Fitting a minibinder to an ester cyclase

This site on an ester cyclase posed a problem of mixed chemistry. Its strands, helix and loops presented aliphatic and aromatic side chains alongside acids and backbone polar groups, so a binder had to cover greasy surface without stranding polar atoms away from water.

The target sequence was: MSINDQSAIAKAVILRNTEEVQGKGDFDLFEELFAEDFIDHTPQPGTTPDKAGVRKLYTYIRVAFPDFRAEIHWQIAAGNRVTTYKTYYGTHEGPFLGVAPTHRKIHFETVDVMRVEDGKITDHWGVANLLSVMQQIGGWTPPADL

The starting minibinder, 66 residues long, was: MRERLRELFSGLTFDQRYAVQNSALFYLFRNIGMDLDELIANQKPEVTLEDLVDLMEEFIEIVESR

Predicted starting complex, target first:
């Protein structure tokens, strides 16, 4: 299998996860797309760094934002590793980061890397602009001089 | 500076400290061009108050050095 084929497969798997699992809540597909030995190298607080942890996170997100969806700005593949820069959108309908639902529309940017092996996601590293969501829903806002 | 930062962040919950960390790291990625590998290496899954103060002190130095 060529490197271009690896990258195309990896991008496709990640796109299916982003659009169908995260965007539509297809958790049967989640079970298919994530490797059983998956490792989250940047786990969210309160989750384990494994497949069960990501399932918990994705469930938490859909409770907070039932209409959660993504707009992918770009992807860059290096073999079976794909960097994705995207903006997430949603309406704040459930508790999020200690803030009760406000019914406000939110958006926030993320950048992550996922590794794909044998058609399955095996690793995740990511950074998200989470404070921006806090500001949008009326949670904690740092003083202007910070 | 550290005492002001400590006072500022002392009321944050565990999840809120994580959110501040991640937004600071994301800013460095987006606006300073810091490598993603460096961001990931500095991202802690459990962020104590002192961790956050340390990060913000370094963040301010990096941003001001531009």

Each design was built from the current lead and compared with it, and changes were made only in the binder. All structures, gains, losses and ties described here were computed, not measured.

The first design put valine in place of both Gln16 and Pro45, and predicted binding was reduced. Gln16 had rested against the target's Met134, while the binder's Pro45 had only grazed a target loop. Losing proline may have loosened the binder's own loop, but no reliable bound structure emerged to show it.

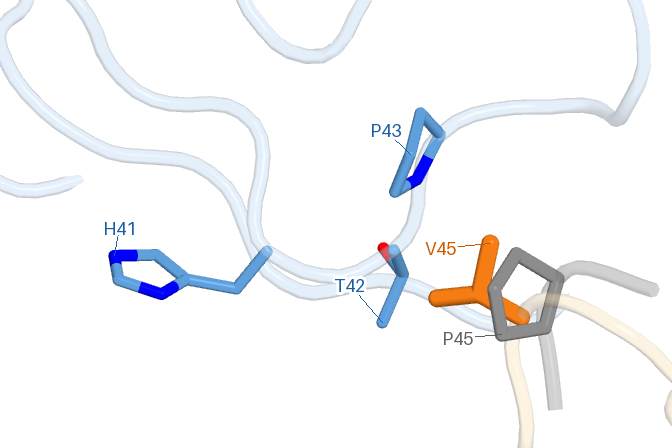
Valine in place of the binder's Pro45 near target His41, Thr42 and Pro43, with the old side chain gray, the new one orange and target residues blue. Each close-up shows one of several predicted models, with close polar atoms joined by dashes; some don't hold up in repeat predictions, and the text doesn't count them.

With alanine in place of Leu8 and leucine in place of Val20, predicted binding was essentially unchanged, and the start remained the lead. Alanine still reached the target's Pro143 and Leu146. Leucine merely brushed target Leu131, where valine had engaged both Leu131 and Trp140. A new hydrogen bond from binder Gln16 to the backbone of target Gly139 may have compensated.

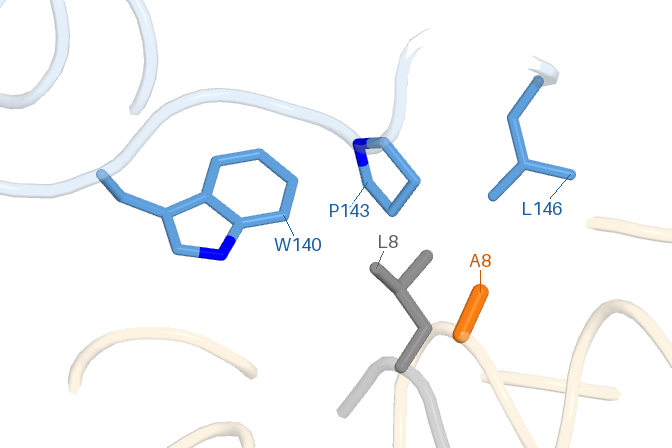
Alanine in place of Leu8, beside target Trp140, Pro143 and Leu146.

Tryptophan in place of Phe29, with lysine in place of Arg30, was predicted to improve binding greatly. In the binder's second helix, the larger ring kept its contacts with target Trp74 and Val111 and added Tyr85, which binder Phe26 gave up. Lysine preserved arginine's hydrogen bond to Tyr85 and salt bridge to target Glu109, and also lay against the tyrosine. Fuller coverage of these strands probably helped, though neither change was tested alone. Both were carried forward.

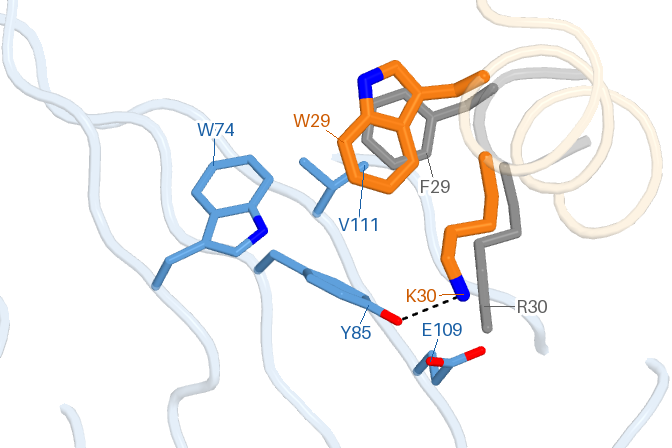
Tryptophan in place of Phe29 and lysine in place of Arg30, with target Trp74, Tyr85, Glu109 and Val111.

Next came valine in place of Glu7 and tyrosine in place of Asn22, a design expected to be a much weaker binder. Glu7 had skimmed target Pro143 and Leu146, and Asn22 had skimmed target Val127, Ala128 and Leu130. The variant could not be placed with confidence, perhaps because tyrosine needed more room than was available.

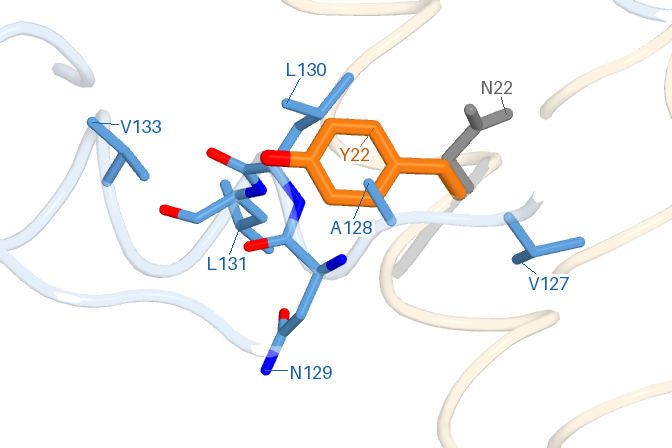
Tyrosine in place of Asn22, overlaid on the earlier pose near target Val127, Ala128 and Leu130.

Leucine in place of Ser23 and isoleucine in place of Lys30 sharply reduced predicted binding. Serine had hydrogen-bonded to the target's Asn129 and to the backbone of Leu130 and Leu131, while lysine had held target Tyr85 and Glu109. Hydrocarbon side chains cannot supply such polar bonds, which may explain why no dependable complex emerged.

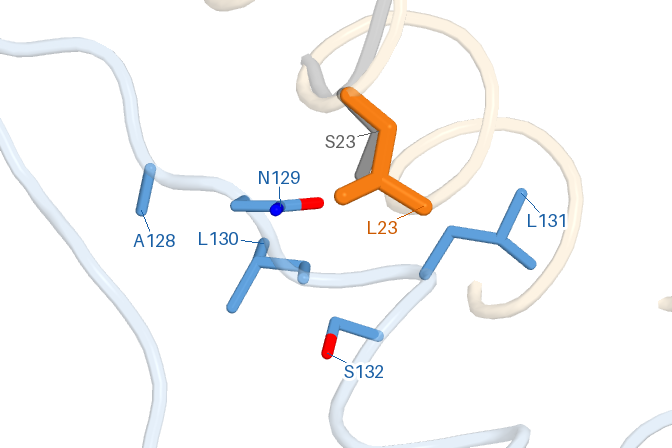
Leucine in place of Ser23, overlaid on the earlier pose near target Asn129, Leu130 and Leu131.

A design with glutamine in place of Phe26 and tyrosine in place of Met34 was far inferior by the score. Phenylalanine had spread across target Glu109, Thr110, Val111, Val127 and Asn129; glutamine kept only Val127, and binder Lys30 stopped leaning on target Tyr85. Position 34 made no lasting contact either way, so the missing ring was the likelier cause.

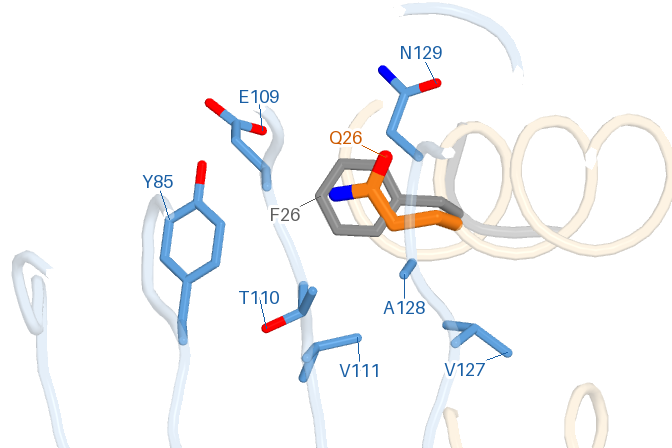
Glutamine in place of Phe26, among target Glu109, Val111, Val127 and Asn129.

Asparagine in place of Phe14 and phenylalanine in place of Ile40 improved predicted binding. From the third helix, isoleucine had met only target Trp125, whereas the ring also reached Thr42, Val113, Gly126 and Val127. Binder Phe9 gained target Trp140, and binder Pro45 gained target Pro43. These additions apparently outweighed the fading contact between position 14 and the target's Pro45. This became the current lead.

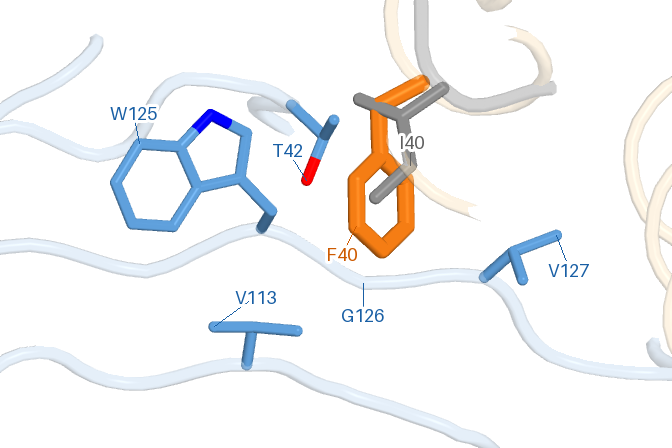
Phenylalanine in place of Ile40, with target Thr42, Val113, Trp125, Gly126 and Val127.

Tryptophan in place of Asn14, paired with alanine in place of Phe26, was predicted to impair binding severely. Tryptophan restored packing against the target's Pro45, but alanine's methyl group scarcely reached target Val127 and probably left the ring's site unfilled. The binder's first helix also lost contacts with target Trp140 and Pro142.

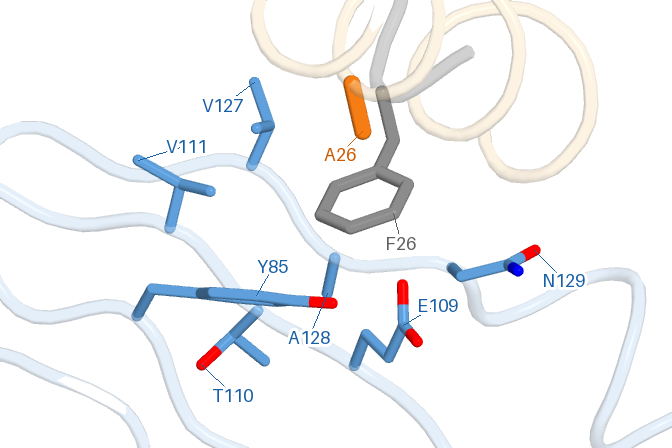
Alanine in place of Phe26, near target Val111, Val127 and Asn129.

With valine in place of Ala19 and arginine in place of Phe26, predicted binding was greatly reduced. Ala19 had sat against target Leu130, and Phe26 against a partly hydrophobic patch on the strands. Crowding at the former or a buried charge at the latter could have been responsible, but the new arrangement was too uncertain to tell.

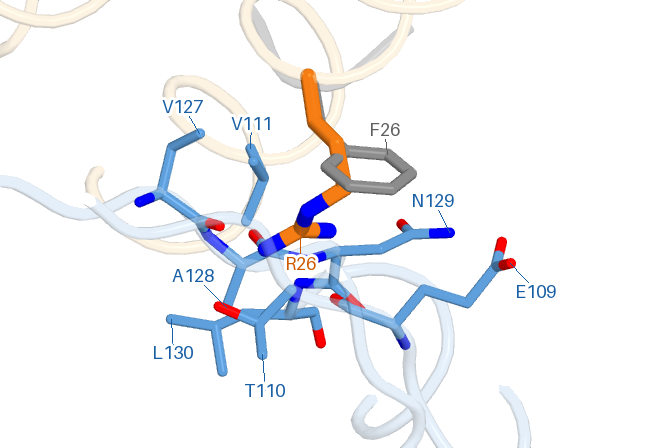
Arginine in place of Phe26, overlaid on the earlier pose near target Glu109, Val111 and Val127.

Asparagine in place of Phe26 and methionine in place of Leu36 gave a design expected to be a far weaker binder. Both original residues had covered the target's Val111. No trustworthy pose was obtained, though a short amide seemed a poor substitute for a broad nonpolar ring.

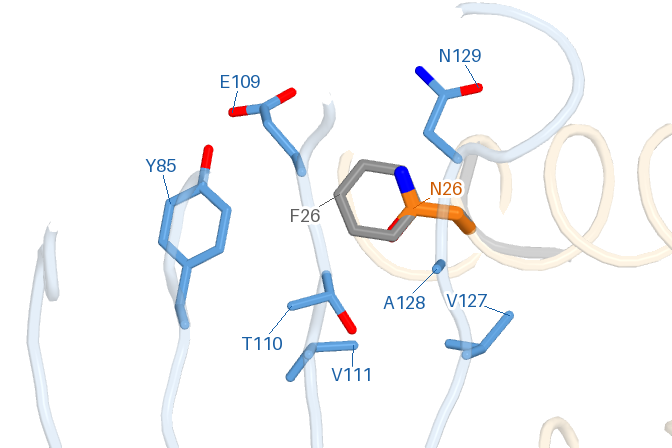
Asparagine in place of Phe26, overlaid on the earlier pose near target Thr110, Val111 and Val127.

Lysine in place of Glu7, with valine in place of Leu39, produced what was expected to be a stronger binder. Glutamate had found no steady partner, whereas lysine lay along target Asp145 and Leu146 and formed a salt bridge with the aspartate. Valine kept leucine's contact with target Val127, and binder Leu8 lost target Pro143. The charge reversal was a plausible contributor, though it was not isolated. Both changes entered the current lead.

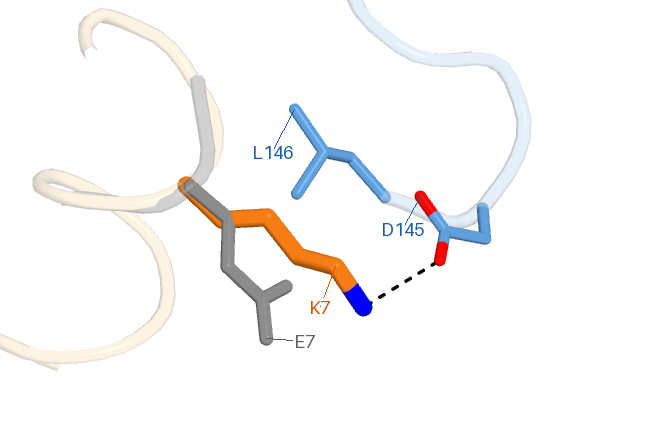
Lysine in place of Glu7, beside target Asp145 and Leu146.

Glutamate in place of Phe26 and serine in place of Gln43 were predicted to impair binding heavily. The variant had no well-defined position on the target. Glutamate would have brought like charge near target Glu109, and serine may have been too short to reproduce glutamine's packing against target Thr42 and hydrogen bond to the Gly126 backbone.

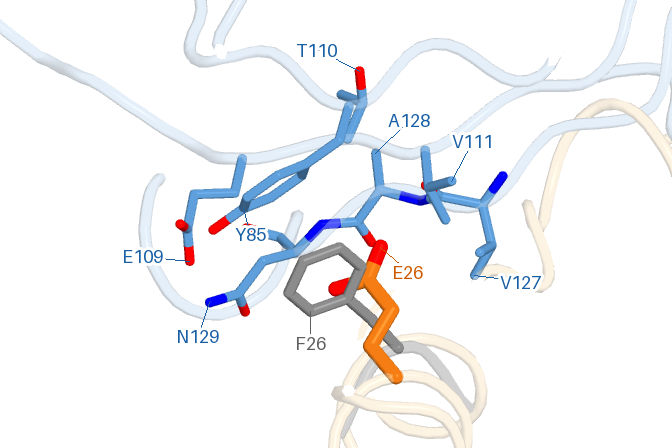
Glutamate in place of Phe26, overlaid on the earlier pose near target Glu109, Val111 and Asn129.

Methionine in place of Lys7 and valine in place of Gln16 left predicted binding about the same, and neither was kept. Methionine made no lasting contact, but binder Arg4 took over the salt bridge to target Asp145. Valine met target Trp140, giving up glutamine's contact with Met134 and hydrogen bond to the Leu97 backbone, while binder Asp15 settled against that leucine. These and smaller shifts in the first helix seemed to balance, hinting that the earlier loss with valine at 16 owed more to removing the binder's Pro45.

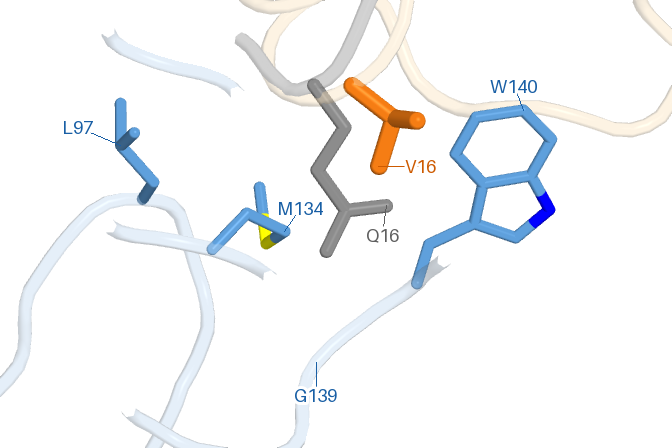
Valine in place of Gln16, with target Leu97, Met134, Gly139 and Trp140.

The design carrying tyrosine in place of Phe26 and asparagine in place of Phe40 was much inferior by the score. It yielded no credible complex. The added hydroxyl may not have fitted near target Val111, or the small amide may have failed to cover target Val113 and Trp125 as the ring had.

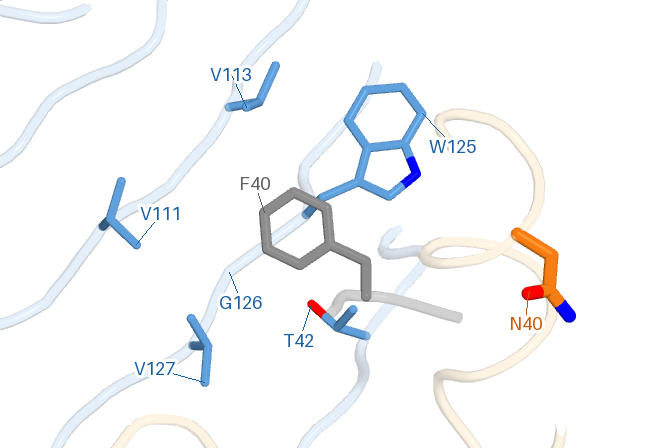
Asparagine in place of Phe40, overlaid on the earlier pose near target Thr42, Val113 and Trp125.

Phenylalanine in place of Ala19 and serine in place of Val20 also reduced predicted binding greatly. The original pair had nestled against Leu130 and Leu131 on the target's helix. The new contacts could not be determined, but excess bulk at 19 and lost hydrophobic surface at 20 were both reasonable suspects.

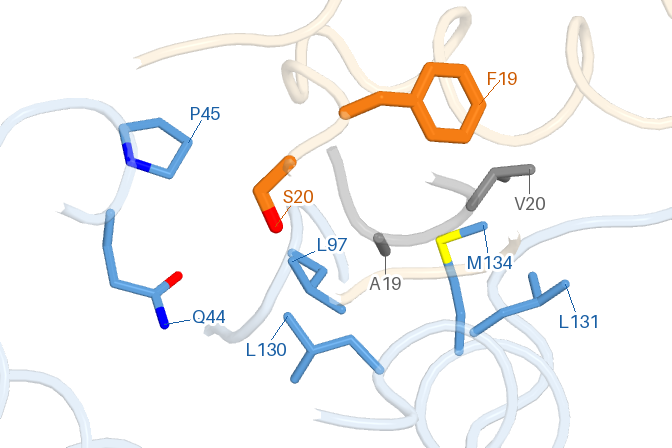
Phenylalanine in place of Ala19 and serine in place of Val20, overlaid on the earlier pose near target Leu130, Leu131 and Met134.

With phenylalanine in place of Asn14 and leucine in place of Tyr18, predicted binding was reduced. Binder Phe14, Asp15 and Leu18 all touched the target's Pro45, but leucine lacked tyrosine's reach to target Gln44 and Leu130. Bridging that loop and helix may have mattered more than extra packing on the proline.

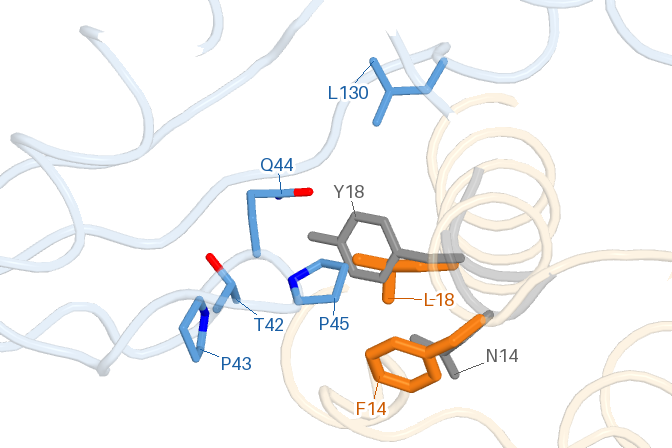
Leucine in place of Tyr18 and phenylalanine in place of Asn14, near target Gln44, Pro45 and Leu130.

The best design overall, far superior to the start by the score and with a confidently modelled interface, carried Lys7, Asn14, Trp29, Lys30, Val39 and Phe40: MRERLRKLFSGLTNDQRYAVQNSALFYLWKNIGMDLDEVFANQKPEVTLEDLVDLMEEFIEIVESR

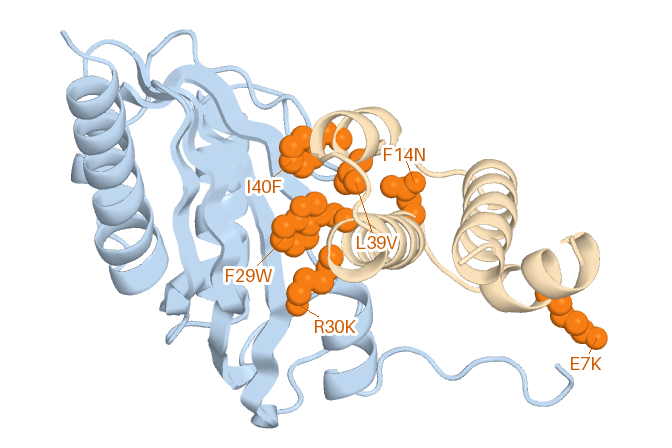
The whole final complex, with the target pale blue, the binder pale orange and side chains that differ from the start as orange spheres.

What did this target want from a binder? The predictions favored aromatic coverage of its strands: phenylalanine at binder position 26 over target Val111 and Val127, tryptophan at 29 against target Trp74 and Tyr85, and phenylalanine at 40 against target Val113 and Trp125. Every design lacking Phe26 fared far worse, although each also carried a second change. Along the target's helix, the predictions favored tyrosine at binder position 18 and compact nonpolar residues at 19 and 20.

Around that core they favored matched polar groups: serine at 23 and glutamine at 43 for the target's backbone, lysine at 30 for its Tyr85 and Glu109, and probably a positive charge on the first helix near its Asp145. Binder positions 8, 14 and 16 appeared more forgiving. On the evidence of these paired changes, the things to avoid were bulk at 19 and 22, small or polar replacements for the aromatic rings, loss of the proline at 45, and hydrocarbon side chains at 23 and 30.